The target is UPF0145 protein CTC_01500, from bacteria.

Target sequence: MILSNLSYIDNKELETINIVEGVCVFSKNVGKDIMASFKNVVGGEIKSYSEMVRDVKDTAVKKMVEEAKNLGADAVINIRYAMTSMSQGSTLAVIVSGTAVKVKGE

Starting nanobody, numbered sequentially along its chain: QVQLVESGGGLVQPGGRLRLSCAASGFTEDIIAMQWYRQSPGTERELVAAIRISSGRTDYGDSVKGRFTISRDNAKTTVYLEMNSLKPEDTATYYCSAALFQRKYWGRGTQVTVSS

Modelled complex:
Amino acid sequence: MILSNLSYIDNKELETINIVEGVCVFSKNVGKDIMASFKNVVGGEIKSYSEMVRDVKDTAVKKMVEEAKNLGADAVINIRYAMTSMSQGSTLAVIVSGTAVKVKGE
Amino acid sequence: QVQLVESGGGLVQPGGRLRLSCAASGFTEDIIAMQWYRQSPGTERELVAAIRISSGRTDYGDSVKGRFTISRDNAKTTVYLEMNSLKPEDTATYYCSAALFQRKYWGRGTQVTVSS
């Protein structure tokens, strides 16, 4: 599956299928627990935060890609990320969206 | 039915070695991190060791650093705690836990006793 944040793929003609999205939601309390388990040796709190954000983002992307595969897509273009908090800050959500496309002639 | 099952506890002499295992089954979502905790009667539960599942990054409680090693198998369904140079102070019930994005699961625990 080709993933891009551009509206095109070099030297390819694309057919639009549909919008696709992935959402990952995580608990602040579990996030704190995981971060507390790894007292930092280097980079400290910052490294633990970046690892957590990557895990959440990768999970959201994985869900979006699964949706695109179920639609028979060859690629997802126009990829965008959003993060928001809910439940008065006790819950965080990462949303990723893109356009599922088919490469013509393939 | 999600399960965490610890094994490998027992009675060992001071200076001895033990290897604990925690087998994870029934999980349909990705496990982010797994930990070992221990608790003696009348004390608070203490973090012993932790591993991030995707990266393999580890960390340890100060009291066990250099003596204990956490690891996981290639299938990432079992974590281990290799305990070396055991002391009477290591006597406790050892619990495995698995942290997912929205909740944490606990095993039932396994007893480790370090005594002559």
């Amino acid at each position: 599956m080709i993933l891009s944040n551009l509206s095109y793929i070099d030297n390819k003609e694309l057919e639009t299928i549909n919008i696709v999205e992935g959402v990952c939601v995580f608990s602040k309390n579990v996030g704190k627990d995981i971060m507390a388990s790894f007292k930092n040796v280097v980079g400290g709190e910052i490294k633990s935060y970046s690892e957590m954000v990557r895990d959440v983002k990768d999970t959201a992307v994985k869900k979006m890609v699964e949706e695109a595969k179920n639609l028979g897509a060859d690629a997802v273009i126009n990829i965008r990320y959003a993060m928001t908090s809910m439940s008065q800050g006790s819950t965080l959500a990462v949303i990723v969206s893109g356009t599922a496309v088919k490469v013509k002639g393939e | 039915q999600v399960q965490l099952v610890e094994s490998g506890g027992g009675l060992v002499q001071p200076g001895g070695r033990l290897r604990l295992s925690c087998a994870a089954s029934g999980f349909t979502e990705d496990i982010i991190a797994m930990q070992w905790y221990r608790q003696s009667p009348g004390t608070e539960r203490e973090l012993v060791a932790a591993i991030r599942i995707s990266s393999g990054r580890t960390d340890y409680g100060d009291s066990v650093k250099g003596r204990f090693t956490i690891s996981r198998d290639n299938a990432k369904t079992t974590v281990y705690l290799e305990m070396n140079s055991l002391k009477p102070e290591d006597t406790a019930t050892y619990y495995c836990s698995a942290a997912l994005f929205q909740r944490k699961y606990w095993g039932r625990g396994t007893q480790v006793t370090v005594s002559s």

All structures are predictions, and computation rather than experiment decides whether a substitution strengthens, weakens or maintains binding.

## Variant 1: position 104

With the starting nanobody as the template, what does p.Lys104Asn in CDR3 do?

The modelled interaction gets weaker. Lys104 lies against the target's Asp33 and forms a salt bridge with it, which a short, neutral asparagine cannot do. That loss is a plausible cause, although the variant cannot be placed reliably on the target. Lysine stays.

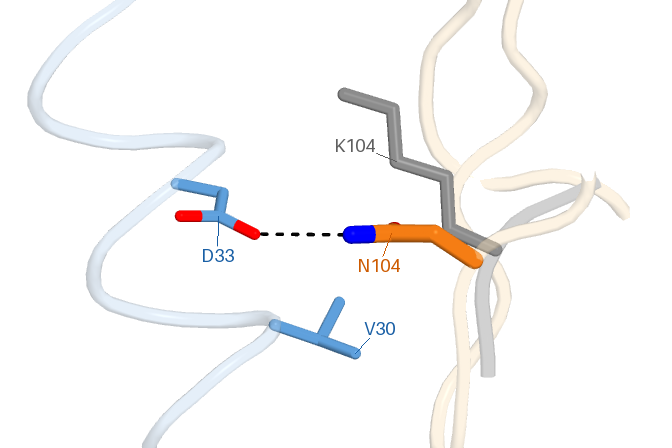
Close-up of p.Lys104Asn, with the old side chain in gray, the new one in orange, and target Val30 and Asp33 in blue. Only one of the repeated predictions is pictured each time, with dashes for its possible hydrogen bonds; the text goes by what most predictions agree on, which may be fewer bonds.

## Variant 2: position 51

How does trimming a CDR2 side chain with p.Ile51Val affect the design?

By the score, it is about level with the template, which is retained. Both residues only graze the target's Phe38, so this conservative exchange probably matters little to the interface.

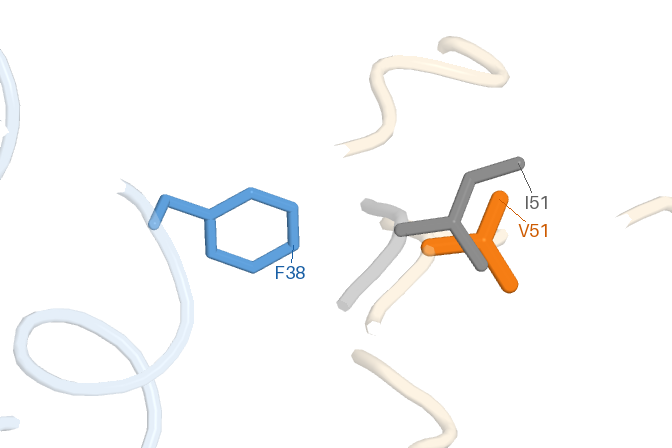
The p.Ile51Val substitution beside target Phe38.

## Variant 3: positions 30 and 104

What follows from combining p.Asp30Asn in CDR1 with p.Lys104Phe in CDR3?

The variant is inferior by the score and is dropped. Binder Asp30 and Lys104 give up their salt bridges to target Lys62 and Asp33, respectively, and binder Gln35 loses its hydrogen bonds to target Asp33 and Ser37. The new phenyl ring rests on target Val30, Asp33 and Ile34, but this packing apparently cannot repay the polar losses.

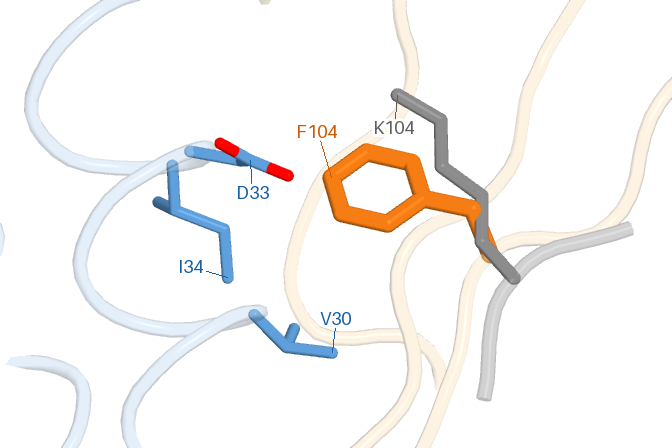
The p.Lys104Phe substitution with target Val30, Asp33 and Ile34.

## Variant 4: positions 52 and 100

How does the design respond to p.Arg52Met in CDR2 together with p.Leu100Ile in CDR3?

The modelled interaction gets much stronger, and this variant becomes the template. Arg52 forms salt bridges with target Glu51 and Asp55. Methionine forfeits these but keeps the packing against target Phe38 and Glu51, extending it to Ile34 and Ser48. Nearby, binder Ser55 gains a hydrogen bond to target Glu51, and binder Asp59 gains one to the backbone of target Asn40.

A flexible, nonpolar chain may suit the Ile34 and Phe38 patch better than a charged one. Position 100 hardly meets the target in either form, but the two substitutions' contributions cannot be separated.

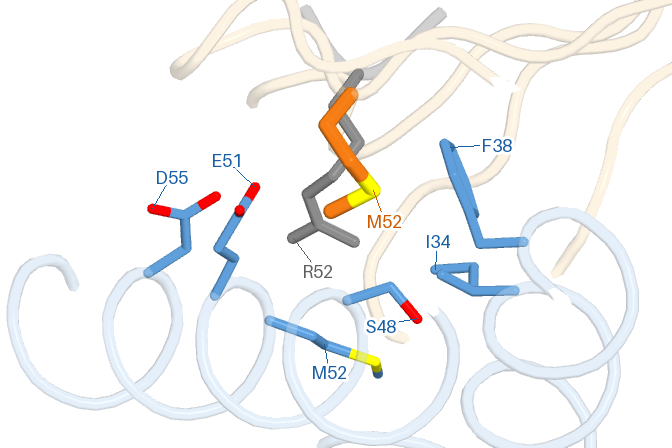
The p.Arg52Met substitution among target Ile34, Phe38, Ser48, Glu51 and Asp55.

## Variant 5: positions 55 and 59

What happens when p.Ser55Arg and p.Asp59Arg add positive charge to CDR2?

The modelled interaction weakens, so neither is kept. Arg55 trades serine's hydrogen bond to target Glu51 for a salt bridge to Asp55, but sits near the target's like-charged Arg54. Asp59 hydrogen-bonds to the target backbone at Lys39, Asn40 and Val41, whereas Arg59 retains only the bond to Lys39. Repulsion, a looser hold on this loop, or both could be responsible.

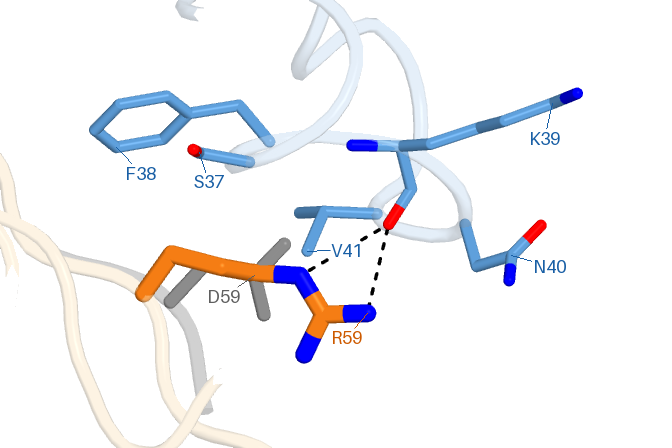
The p.Asp59Arg substitution alongside target residues Ser37 to Val41.

## Variant 6: positions 35 and 57

What is the effect of p.Gln35Asn in CDR1 plus p.Arg57Gln in CDR2?

This pair is far inferior by the score, and the template stands. The shorter Asn35 still hydrogen-bonds to target Ser37 but no longer to Asp33. Gln57 lies against target Phe38 and Val41, without arginine's salt bridge to Glu51 or its packing on Lys47. Each substitution thus deprives a target carboxylate of a partner, and either may be costly.

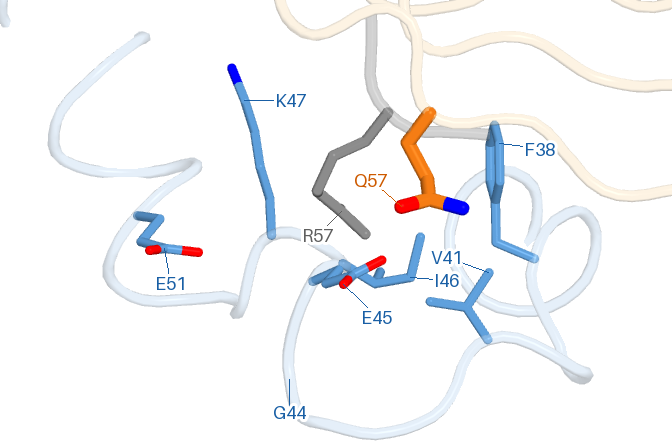
The p.Arg57Gln substitution with target Phe38, Val41, Lys47 and Glu51.

## Variant 7: position 57

How does p.Arg57Lys, which conserves the charge in CDR2, fare alone?

It makes the modelled interaction much weaker, so arginine remains. Lysine only skims target Phe38 and Glu45 and forms no salt bridge with Glu51. Binder Met52 and Ser55 also lose contact with that glutamate. Charge alone seems insufficient: arginine's reach and broad guanidinium group may organize this part of the interface.

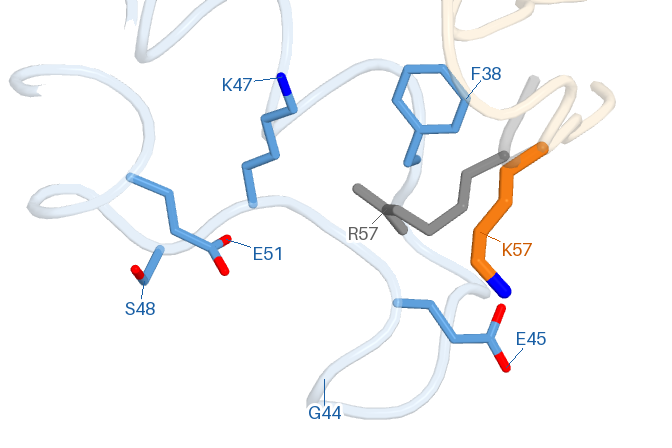
The p.Arg57Lys substitution near target Phe38, Glu45, Lys47 and Glu51.

## Variant 8: position 104

What comes of placing a phenol ring in CDR3 with p.Lys104Tyr?

The score puts this variant far below the template, and it is discarded. Its position on the target is too uncertain to assign contacts. Like asparagine and phenylalanine, tyrosine offers no positive charge to target Asp33, which suggests that the salt bridge matters.

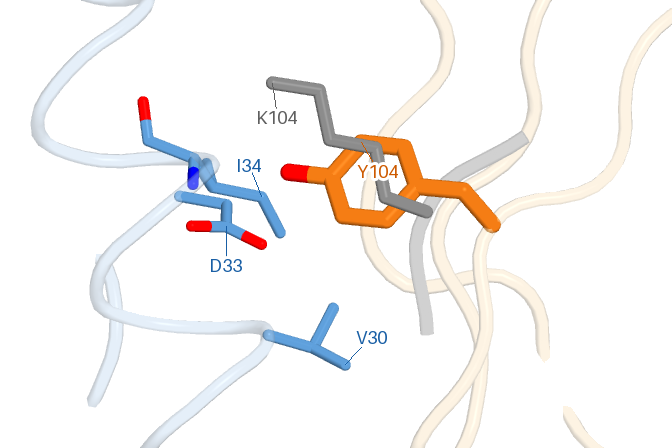
The p.Lys104Tyr substitution with target Val30, Asp33 and Ile34.

## Variant 9: position 101

What does p.Phe101Pro in CDR3 do to the design?

The modelled interaction strengthens, and proline joins the template. It gives up phenylalanine's contacts with target Asp55 and Thr59, yet still nestles against Cys24, Phe26 and Val56 and preserves the main-chain hydrogen bond with Ser27. Binder Glu29 also gains a salt bridge to target Lys63. Proline restricts backbone motion, so it may hold CDR3 in a shape that fits the target's strand.

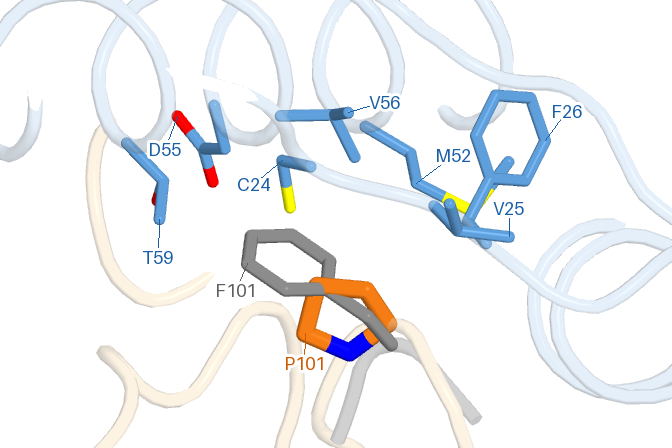
The p.Phe101Pro substitution among target Cys24, Phe26, Asp55, Val56 and Thr59.

## Variant 10: positions 29 and 54

How do p.Glu29Ser in CDR1 and p.Ser54Tyr in CDR2 perform together?

They are far inferior by the score and are left behind. Ser29 has no lasting target contact to replace the salt bridge with Lys63. Tyr54 reaches target Thr59 and hydrogen-bonds to Lys62, but serine's bond to target Asp55 disappears. The lost polar pairings may outweigh the ring's new contacts, though neither substitution can be singled out.

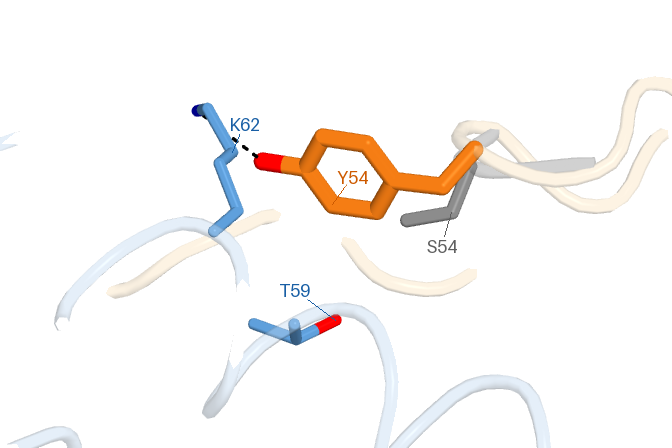
The p.Ser54Tyr substitution near target Thr59 and Lys62, with the old binder overlaid on the new pose.

## Variant 11: positions 59 and 104

What results from p.Asp59Ile in CDR2 combined with p.Lys104Asn in CDR3?

The modelled interaction becomes much weaker, leaving the template unchanged. No dependable arrangement of the complex emerges, so the explanation rests on chemistry. Isoleucine's side chain cannot hydrogen-bond to the target loop from Lys39 to Val41, and asparagine cannot form the salt bridge with target Asp33.

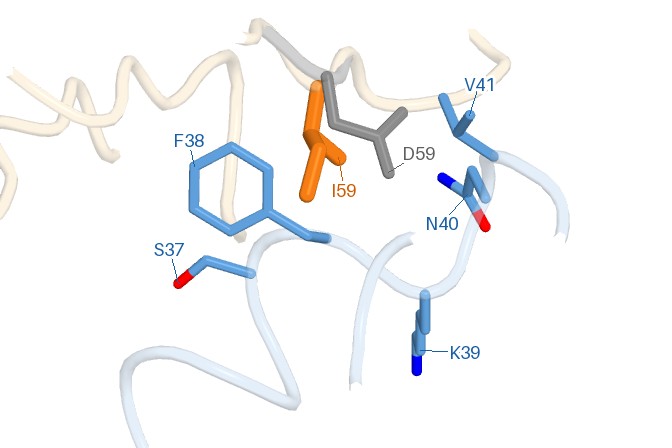
The p.Asp59Ile substitution beside target Ser37 to Val41, with the variant superposed on the earlier design's pose.

## Variant 12: position 51

What happens when p.Ile51Arg introduces a charge into CDR2?

By the score the variant is far inferior, and isoleucine stays. The contacts do not explain this, as both residues merely brush target Phe38. Position 51 usually faces into a nanobody's own fold, which might accommodate valine but be disturbed by a long, charged arginine.

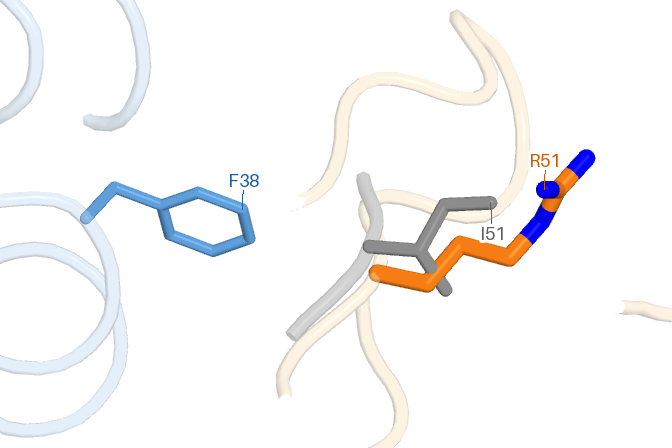
The p.Ile51Arg substitution next to target Phe38.

## Variant 13: position 59

How does lengthening a CDR2 acid through p.Asp59Glu turn out?

The modelled interaction gets weaker, so aspartate is retained. Glutamate still touches target Phe38 and Asn40, but loses the packing against Val41 and the hydrogen bonds to the backbone of Lys39, Asn40 and Val41. Since the charge is unchanged, aspartate's shorter reach appears to be what aligns the carboxylate with this loop.

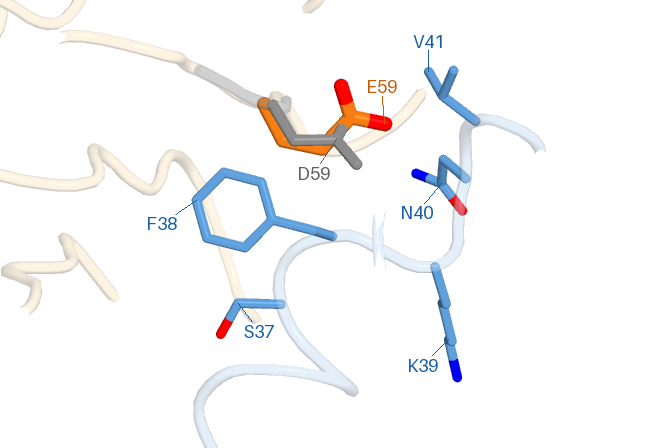
The p.Asp59Glu substitution with target Phe38, Lys39, Asn40 and Val41.

## Variant 14: positions 100 and 101

What do the neighboring CDR3 substitutions p.Ile100Thr and p.Pro101Leu bring?

The result is inferior by the score and is not carried forward. Position 100 remains at the fringe of target Val30. Leu101 keeps the contacts with target Phe26, Ser27 and Val56 but loses Cys24, while binder Glu29 and Ser54 part from target Lys63 and Asp55, respectively. This would fit a role for proline's rigidity, although threonine may also contribute.

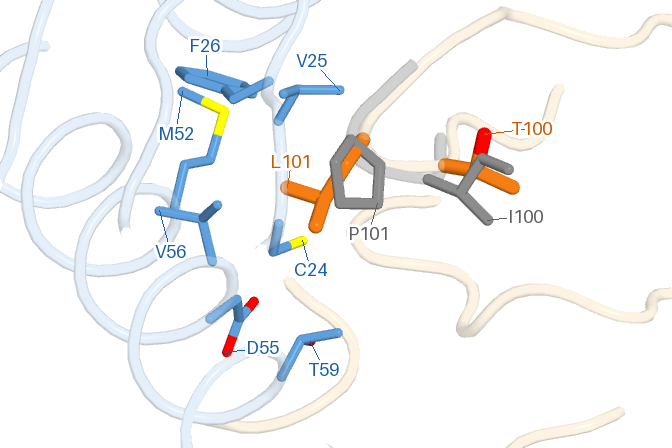
The p.Pro101Leu and p.Ile100Thr substitutions with target Cys24, Phe26 and Val56.

## Variant 15: positions 35 and 50

How does the design take p.Gln35His in CDR1 with p.Ala50Ile in CDR2?

Its modelled interaction is much weaker, and both are rejected. His35 keeps the hydrogen bond to target Ser37 but, like asparagine earlier, misses Asp33. Ile50 adds target Ile34 to alanine's contacts with Ser37 and Phe38, while binder Ala99 and Met52 lose touch with target Ile34 and Ser48, respectively. Crowding against the helix and the missing hydrogen bond are both plausible causes.

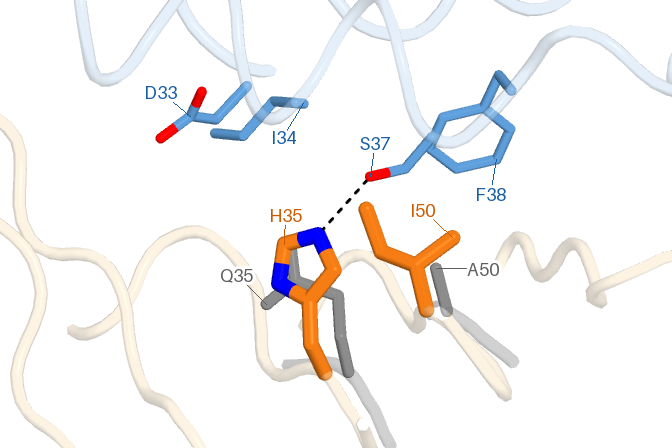
The p.Ala50Ile and p.Gln35His substitutions with target Asp33, Ile34, Ser37 and Phe38.

## Variant 16: position 52

What follows when p.Met52Leu exchanges one nonpolar CDR2 residue for another?

Leucine is far inferior by the score, so methionine remains. The branched side chain still meets target Phe38, Ser48 and Glu51 but no longer Ile34, and binder Ala50 comes away from target Ser37. This site seems to reward methionine's length and flexibility beyond its nonpolar character.

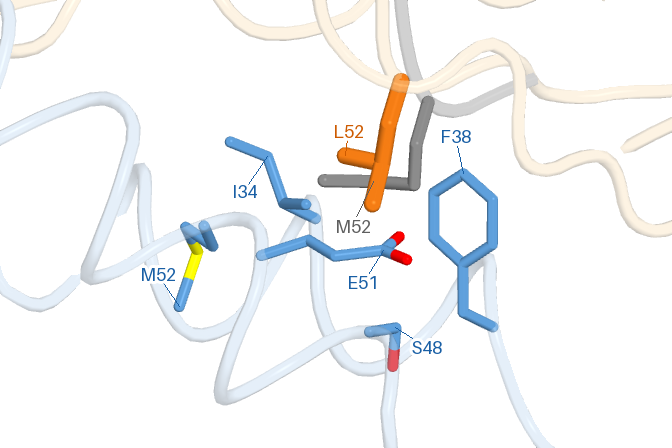
The p.Met52Leu substitution among target Ile34, Phe38, Ser48 and Glu51.

## Variant 17: positions 30 and 99

What is the effect of p.Asp30Val in CDR1 together with p.Ala99Val in CDR3?

The modelled interaction gets stronger, and both are kept. Binder position 30 loses its salt bridge with target Lys62 and only grazes Asp55 and Thr59. Val99 preserves alanine's contact with target Ile34 and adds the target's Val30. Fuller coverage of this nonpolar patch may outweigh the lost bridge, but neither substitution is tested alone.

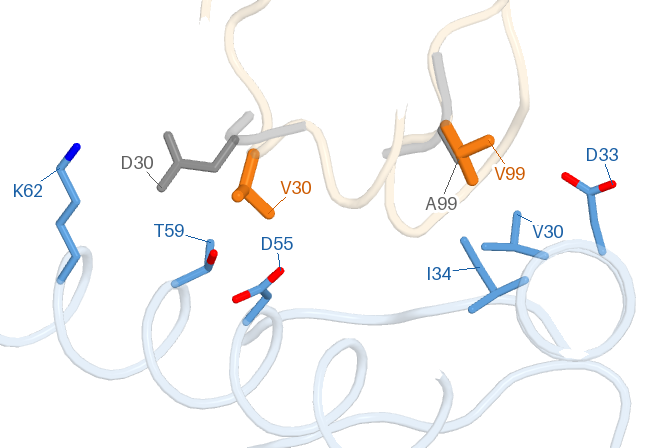
The p.Ala99Val and p.Asp30Val substitutions with target Val30, Ile34, Asp55, Thr59 and Lys62.

## What the predictions favor

The best design overall carries p.Asp30Val, p.Arg52Met, p.Ala99Val, p.Leu100Ile and p.Phe101Pro. It is far superior to the start by the score, and its interface is predicted with confidence.

Final sequence: QVQLVESGGGLVQPGGRLRLSCAASGFTEVIIAMQWYRQSPGTERELVAAIMISSGRTDYGDSVKGRFTISRDNAKTTVYLEMNSLKPEDTATYYCSAVIPQRKYWGRGTQVTVSS

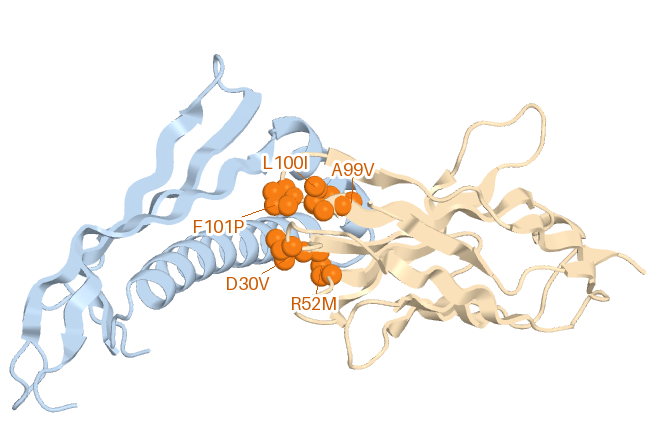
The whole final complex, with the target in pale blue, the binder in pale orange, and side chains that differ from the start as orange spheres.

The predictions favor closely fitted nonpolar side chains on the target's hydrophobic patches. A long, flexible methionine at binder position 52 spans target Ile34 and Phe38, a compact valine at 99 covers target Val30 and Ile34, and proline at 101 sits against target Cys24, Phe26 and Val56.

Around these, they favor polar partners of a particular length and shape: binder Lys104 and Gln35 for target Asp33, binder Arg57 for target Glu51, and binder Asp59 for the target backbone from Lys39 to Val41. Binder Glu29, Ser54 and Ser55 add links to target Lys63, Asp55 and Glu51, respectively, though their individual value is less certain.

The predictions disfavor removing the charge at binder position 104, putting arginine at 51 and, possibly, enlarging Ala50. They also caution against seemingly mild exchanges at the main contacts, namely leucine at 52, lysine at 57 and glutamate at 59.